The target is single-stranded DNA-binding protein from Selenomonas.

Target sequence: MNVVSLSGRVAQEIKLYKTSNDNHVITINLAVKSDYFKEGEEPKTEFIPVTVWGKLAENCAAHLVKGQLIEIEGRLQRRSYEKDGERCYVTDAIAEKVHFLSKPARKEEASDDKGSKKSKAKKSA

Starting binder sequence: QELLTDPDVPILMAAQNLEFALEAAGKSHLRFSPDMSVAEMNRLADLAAQSPEPGGRSMARFHAGELKAELRSARGRRRVRRVARRMAAQ

This is the structural model for those sequences.
């Protein structure tokens, strides 16, 4: 069994690429916060490249935006290259399902736009 | 269904992730171009691989090595330029 599930935010603009076999592919750089962290420290963010192909890739390219929170379900795939007689390895995630969760919020400034700096109450003091 | 039988796909992944590393390092004006020489592409890949990622080995180092290995042959250089051209056209 080869299964991976990841959730995170799309870290860069999605660009649709058409292969020589007329199949569509995208690479999503997924910003994933580590579940492991010490109290008082921020979780580390890992950038995991996720490959999507076919009709799913077309749908992702049409709808995903940078900052979008998503969850992927898929599998791991290993690839390598040779450098100076040594083999270097990496593990890629290949998405088979993509769930769109939330779009980027406009309120990253932390000041709410509905925060009522309510008119100052008049005090008789 | 063999997703990654197209040899362009690993190169596309590498180039896009190297550009992401450059963007994260504040060098978003540096991008792969089909007009770049091999030396310029190698230098850009090395620059991207210097991304300061705490907590482990940088994926950018792998992607840089993968791209540079492709640039060692005439067929690989042609593939990299094709990918760069298609990236620029999108």
């Amino acid at each position: 069994m080869n299964v991976v599930s990841l959730s995170g935010r799309v870290a860069q603009e999605i660009k649709l690429y058409k292969t020589s076999n007329d199949n569509h592919v995208i690479t999503i750089n997924l910003a994933v916060k580590s579940d492991y962290f010490k109290e008082g420290e921020e979780p580390k963010t890992e950038f995991i490249p996720v490959t999507v192909w076919g009709k799913l890739a077309e749908n992702c390219a049409a709808h995903l935006v940078k900052g979008q929170l998503i969850e992927i379900e898929g599998r791991l795939q290993r690839r390598s290259y040779e450098k100076d007689g040594e083999r270097c390895y990496v593990t890629d995630a290949i998405a088979e399902k993509v769930h769109f969760l939330s779009k980027p919020a406009r309120k990253e400034e932390a000041s709410d736009d509905k925060g009522s700096k309510k008119s100052k109450a008049k005090k008789s003091a | 269904q063999e997703l990654l039988t197209d040899p362009d796909v690993p190169i596309l992944m590498a180039a896009q992730n190297l550009e992401f590393a450059l963007e994260a390092a504040g060098k978003s004006h540096l991008r792969f171009s089909p007009d770049m020489s091999v030396a310029e592409m190698n230098r850009l890949a090395d620059l991207a691989a210097q991304s300061p990622e705490p907590g482990g080995r940088s994926m950018a180092r792998f992607h840089a090595g993968e791209l540079k290995a492709e640039l060692r042959s005439a067929r690989g250089r042609r593939r990299v330029r094709r990918v760069a051209r298609r990236m620029a056209a999108q």

All structures and binding outcomes here are computed, not measured.

## Variant 1

The binder's first replacements are G to I at position 56 and M to L at position 59, both in helix 3. G56 has no steady contact, while M59 rests on target P49 and V90. Do they leave affinity intact?

Result: Predicted affinity actually rises sharply, and this variant becomes the current lead. I56 reaches target F47, and L59 stays against P49. Covering an aromatic ring with a nonpolar side chain plausibly helps, though either replacement could be responsible.

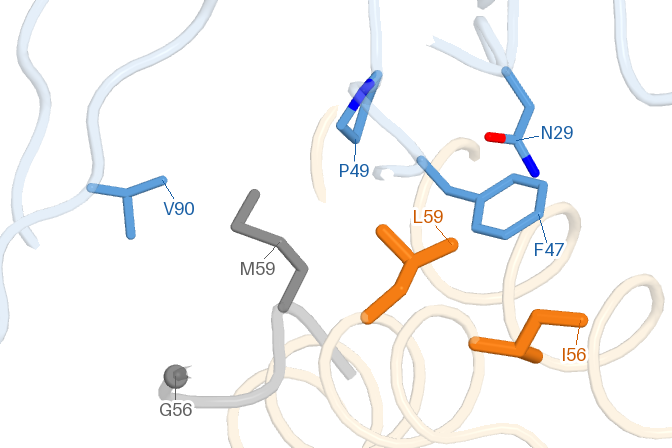
G56I and M59L near target F47 and P49, with old side chains gray, new ones orange and target residues blue. The close-ups each come from a single predicted structure, whose polar contacts are dashed; the text goes by what most predictions agree on, which may be fewer bonds.

## Variant 2

Next come M to Q at position 13 and Q to E at position 16, in helix 1. M13 lies against target T27 and P49, and Q16 hydrogen-bonds to Q12 and T27. Is this a stronger or weaker candidate?

Result: Much weaker, the prediction suggests. Q13 bonds to target T51 but leaves P49, while E16 keeps the T27 bond. Binder D8 loses its bond to target Y17. Extra polarity may suit this partly nonpolar surface poorly.

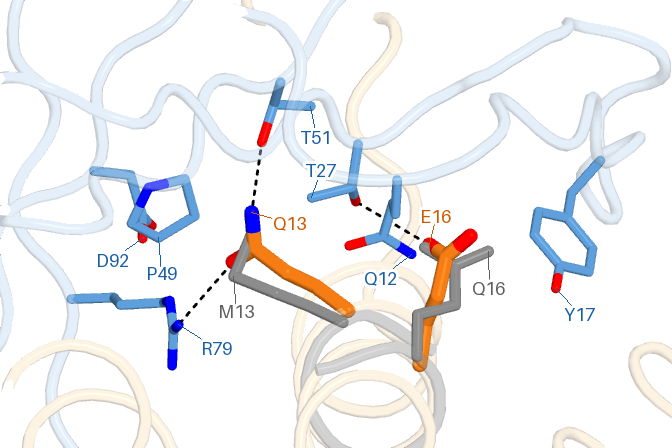
M13Q and Q16E near target Y17, T27, P49 and T51.

## Variant 3

Take L to M at position 3 and D to N at position 8. Loop residue L3 touches target Q77, and D8 both contacts and hydrogen-bonds to Y17. Does this variant bind worse than the current lead?

Result: Yes, it is predicted to be far worse. M3 meets target T51, R79 and D92, but N8 leaves Y17 and only grazes S20. The acid may be the better partner for the tyrosine hydroxyl.

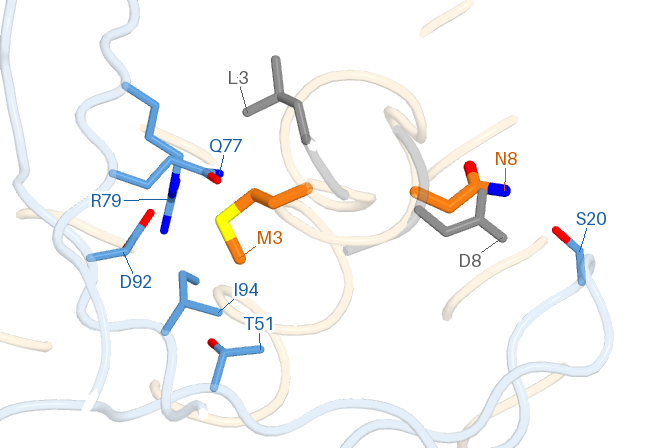
L3M and D8N near target S20, T51 and R79, with the old binder overlaid on the new pose.

## Variant 4

Two loop replacements follow: E to Y at position 2 and R to M at position 31. E2 makes a backbone hydrogen bond to target R75, and R31 sits near the similarly charged K15. What happens to complex formation?

Result: It is predicted to be strongly disfavoured. Y2 touches target Q77, and M31 has no steady partner. Any relief of repulsion seems outweighed, perhaps because binder L4 and D8 lose their bonds to target Q77 and Y17.

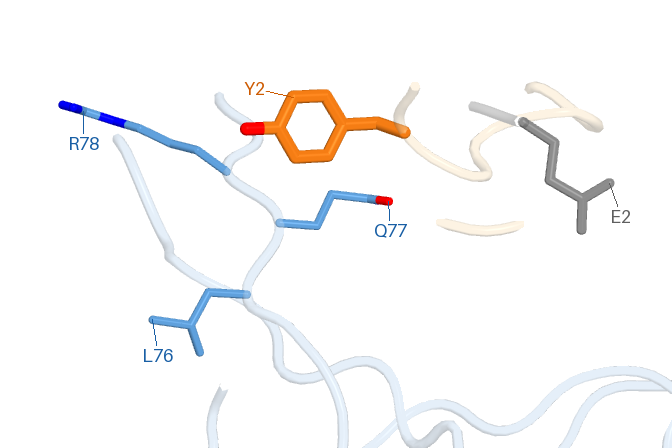
E2Y near target Q77, with the old binder overlaid on the new pose.

## Variant 5

Consider P to Q at position 10 and F to H at position 20. P10 leans on target R79, and F20 covers A11, Q12, N29 and F47. Are they worth making?

Result: Probably not, as predicted binding falls steeply. Q10 still touches target R79, and H20 adds hydrogen bonds to N29 and the A11 backbone. These may not repay the loss of a nonpolar ring, and the D8 bond to target Y17 also disappears.

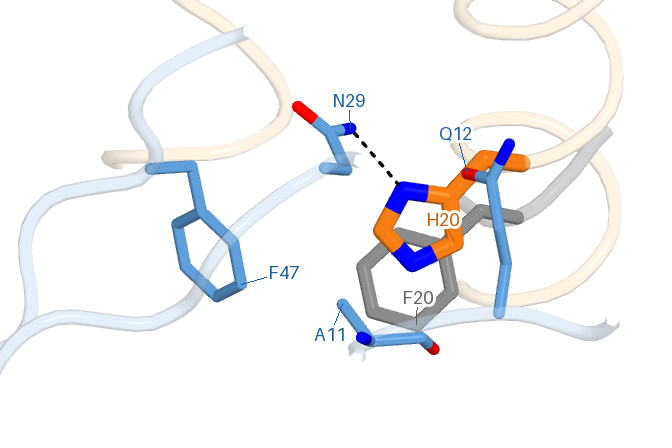
F20H near target A11, Q12, N29 and F47.

## Variant 6

Try L to R at position 4 and G to D at position 65. L4 touches target W53 and makes a backbone bond to Q77, while G65 only brushes Y81 and K83. Is this an upgrade?

Result: Yes, a predicted upgrade, and it becomes the current lead, retaining I56 and L59. R4 keeps the backbone bond, and D65 forms a salt bridge with target K83. That charge pairing may help, but its effect is not isolated.

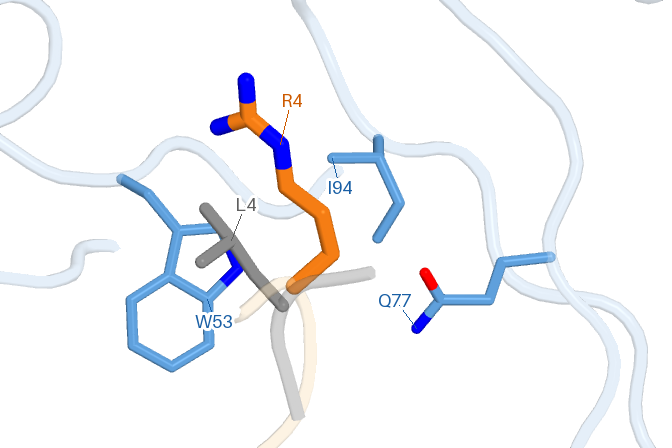
L4R near target W53, Q77 and I94.

## Variant 7

Here the replacements are R to L at position 4 and Q to E at position 16. R4 bonds to target Q77, and Q16 to Q12 and T27. Does affinity stay intact?

Result: No, computed affinity drops sharply. L4 scarcely reaches target Q77. E16 bonds to Y17 instead of T27, while binder D8 loses its own Y17 bond. As in variant 2, a second acid near this tyrosine may disturb the first.

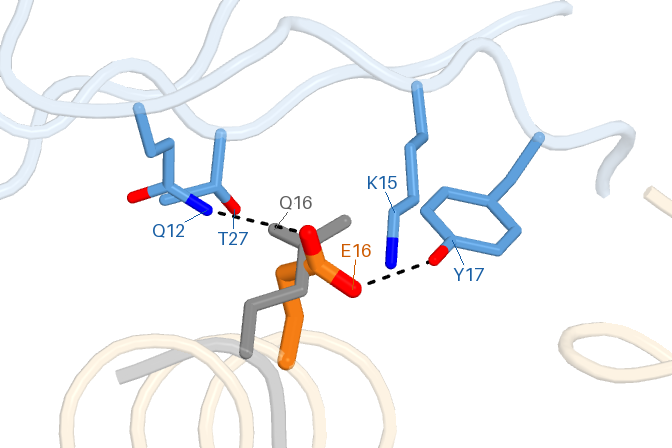
Q16E near target Q12, Y17 and T27.

## Variant 8

This variant has L to G at position 12 and V to W at position 83, in helix 4. Both original residues rest on target Y17, and L12 also meets T27. Is it a stronger or weaker candidate?

Result: Far weaker, by prediction. G12 and W83 hardly contact target Y17, and binder D8 lets go of it too. Glycine probably leaves a gap and loosens the helix, while tryptophan may be too bulky.

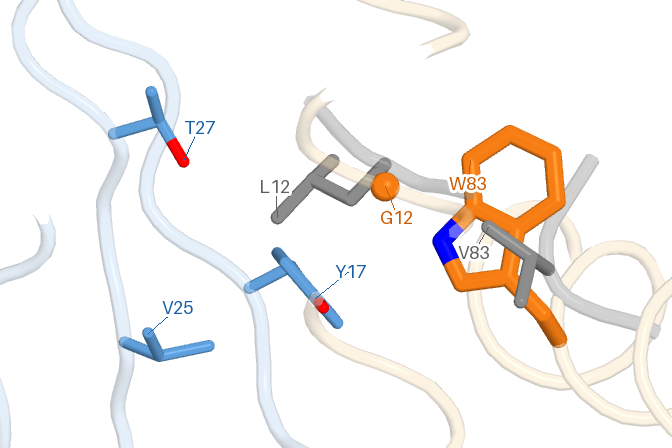
L12G and V83W near target Y17, V25 and T27.

## Variant 9

Now take R to Q at position 4 and D to M at position 65. R4 has its backbone bond to target Q77, and D65 its salt bridge to K83. Is this variant worse than the current lead?

Result: No, it is predicted to be about equivalent, and the lead stays. Q4 lies against target W53, and M65 against K83. These contacts may compensate for those lost, so neither binder charge appears essential.

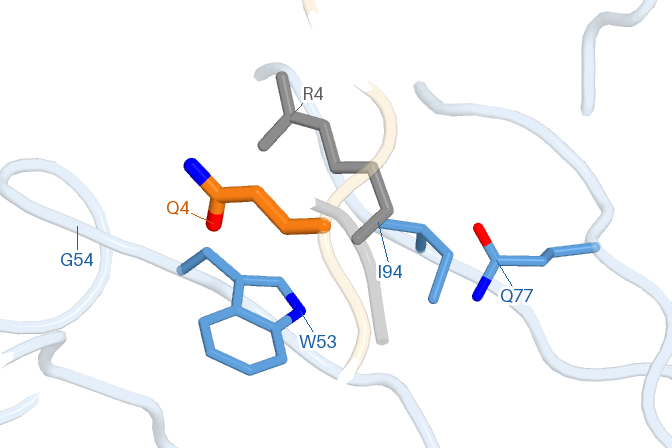
R4Q near target W53 and Q77.

## Variant 10

The next pair is P to R at position 10 and M to Q at position 13. P10 contacts target R79, and M13 spans T27 and P49. How does complex formation respond?

Result: The prediction strongly disfavours it. R10 hardly touches target R79, which may repel it. Q13 again leaves P49, suggesting that methionine suits that nonpolar ring better. Binder D8 also loses target Y17.

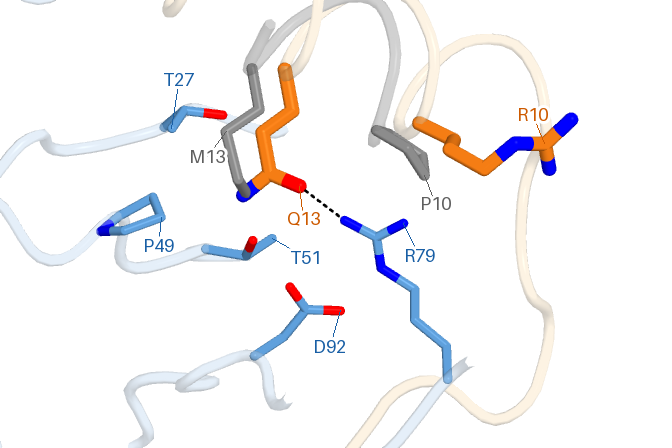
P10R and M13Q near target T27, P49 and R79.

## Variant 11

Consider L to A at position 3 and A to K at position 69. In the current lead, L3 skims target N23 and W53, and A69 sits against Y81. Is the pair worth trying?

Result: Probably not, since a large fall in binding is predicted. A3 grazes target Q77, and K69 hardly meets Y81. Lysine may be unwelcome near target K83, though these small contact changes do not explain so large a fall.

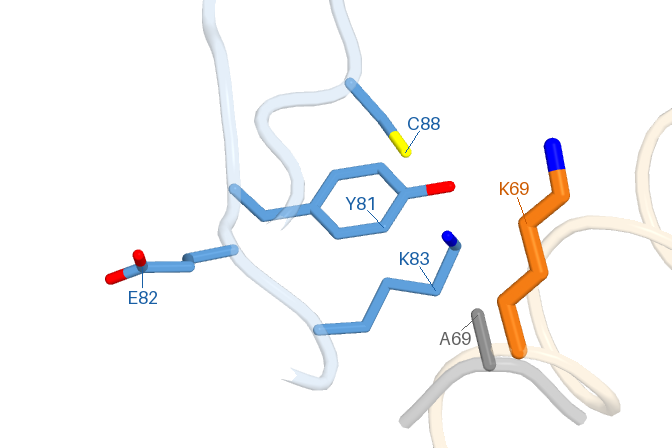
A69K near target Y81 and K83.

## Variant 12

Try R to N at position 4 and T to I at position 5. R4 bonds to target Q77, while T5 only brushes W53 and Q77. Is this an upgrade?

Result: No, a predicted downgrade. N4 loses the backbone bond, and I5 makes only glancing contact with target N21. The loop may settle less well, although variant 9 tolerates losing that same bond.

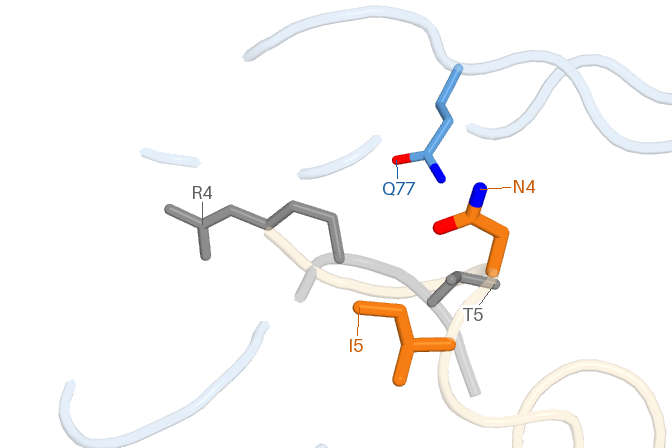
R4N and T5I near target Q77, with the old binder overlaid on the new pose.

## Variant 13

This variant carries D to E at position 8 and R to Y at position 86. D8 hydrogen-bonds to target Y17 and S20. R86 touches Y17 and bonds to the backbone of K18 and T19. Is affinity left intact?

Result: Yes, modelled affinity is about the same, and the lead stays. E8 keeps the bonds of D8. Y86 still touches target Y17 and bonds to the backbone of L16 and K18. Both seem to preserve the original roles.

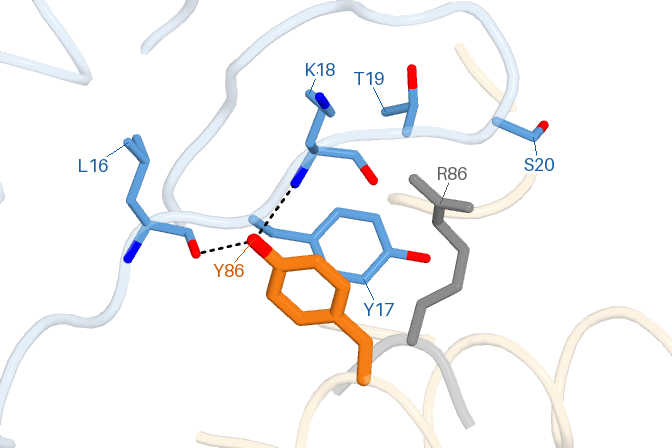
R86Y near target L16, Y17, K18 and T19.

## Variant 14

Next are R to L at position 4 and F to Q at position 20. R4 bonds to target Q77, and F20 covers A11, Q12 and F47. Is this candidate stronger or weaker?

Result: Much weaker, according to the prediction. L4 keeps the backbone bond and touches target W53. Q20 bonds to A11 and N29 but abandons F47. Since an earlier lead carries L4, the lost aromatic ring is the likelier cause.

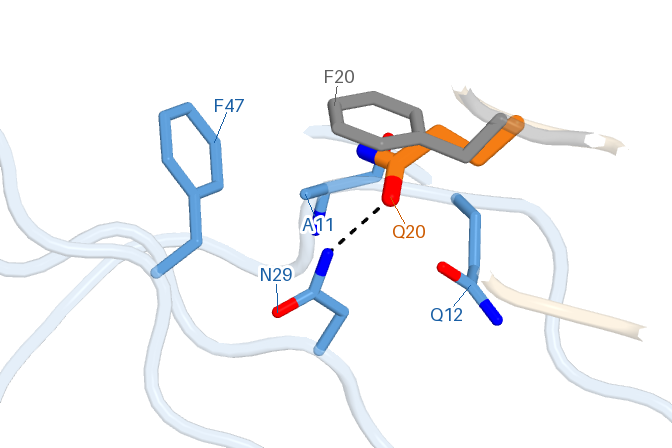
F20Q near target A11, Q12, N29 and F47.

## Variant 15

Take R to N at position 72 and R to Q at position 82. R72 only grazes target D84, and R82 hydrogen-bonds to S20. Does this variant bind worse than the current lead?

Result: No, predicted binding is roughly equal, and the lead stays. Neither new residue holds a steady contact, so both arginines probably contribute little.

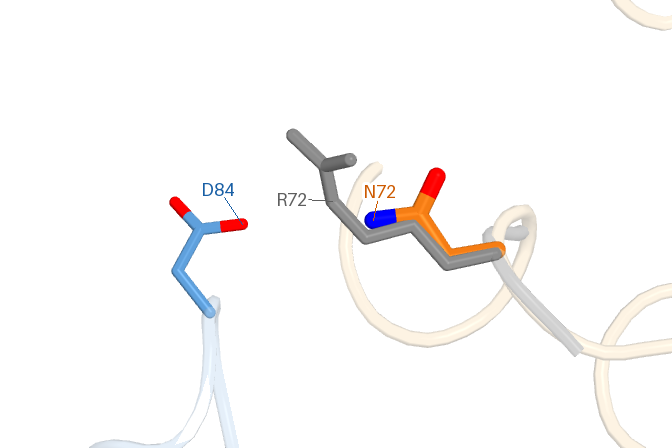
R72N near target D84.

## Variant 16

Here the replacements are D to P at position 8 and F to W at position 20. D8 bonds to target Y17 and S20, and F20 lies over A11, Q12 and F47. What is the effect on complex formation?

Result: It is predicted to be disfavoured. W20 keeps the contacts of F20 and adds target N29, but P8 has no steady partner. The missing hydrogen bonds at position 8 seem the likelier cost.

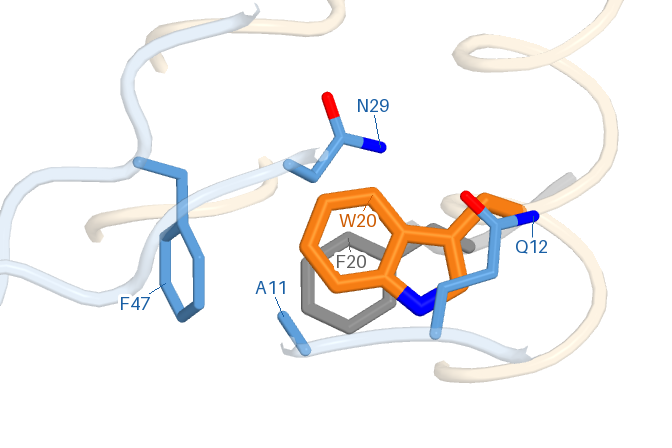
F20W near target A11, Q12, N29 and F47.

## Variant 17

Consider E to F at position 66 and V to D at position 83. E66 forms a salt bridge with target R79 and touches Y81, while V83 rests on Y17. Are these worth making?

Result: Probably not, as predicted binding falls sharply. The complex cannot be modelled reliably, so the new contacts are unknown. Removing a salt bridge or putting charge against an aromatic ring could each be costly.

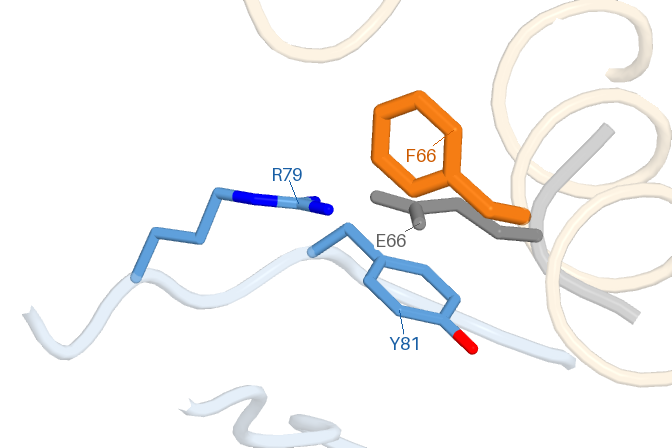
E66F near target R79 and Y81.

## Variant 18

Try A to R at position 69 and V to R at position 83. A69 contacts target Y81, and V83 contacts Y17. Is this an upgrade?

Result: No, a large predicted downgrade, again with no dependable placement of the binder. Long, charged side chains may fit poorly where small nonpolar ones meet the target's tyrosines.

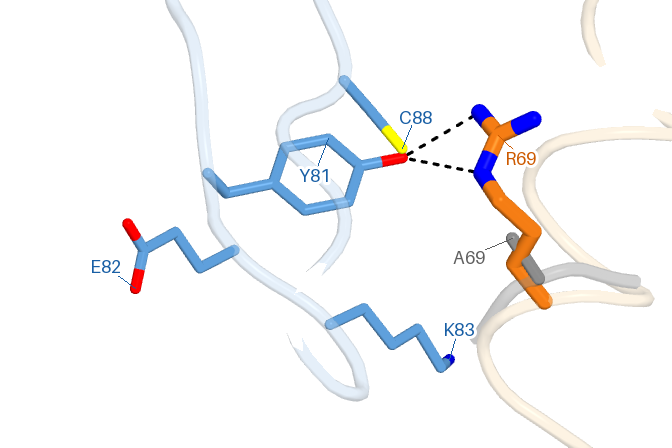
A69R near target Y81 and K83.

## The overall best design

Variant 6 is the best overall, carrying R4, I56, L59 and D65. Its modelled interface is confident, and its predicted binding is far better than the start's.

Final binder sequence: QELRTDPDVPILMAAQNLEFALEAAGKSHLRFSPDMSVAEMNRLADLAAQSPEPGIRSLARFHADELKAELRSARGRRRVRRVARRMAAQ

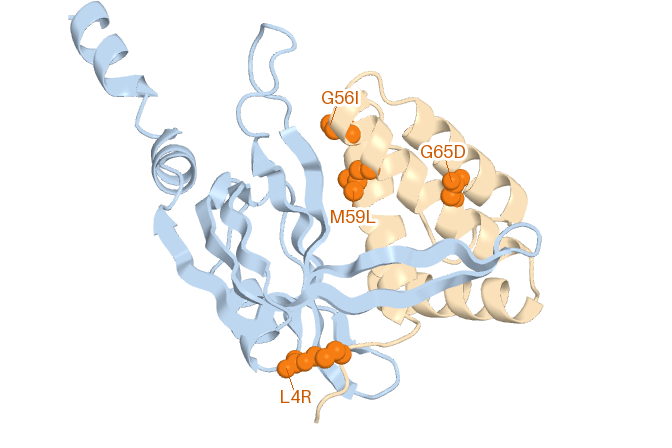
The final complex, with the target pale blue, the binder pale orange and side chains that differ from the start as orange spheres.

## What this target wants

Because replacements come in pairs, preferences at single positions are inferences. The predictions favour nonpolar cover over target F47 and P49, supplied by binder M13, F20, I56 and L59, with an aromatic ring at position 20. Around target Y17, they favour L12, a compact V83, an acid (D or E) at position 8, and R or Y at position 86. Neutral Q16 suits target T27.

Near target R79 and Y81, the predictions favour keeping binder P10, acidic E66 and small A69. Positions 4, 65, 72 and 82 allow some variety.

The predictions argue against polar replacements at positions 13 and 20, an acid at 16, glycine at 12, positive charge at 10 or 69, and bulk or charge at 83. Above all, they favour preserving the hydrogen bond from position 8 to target Y17, since every variant that loses it fares worse.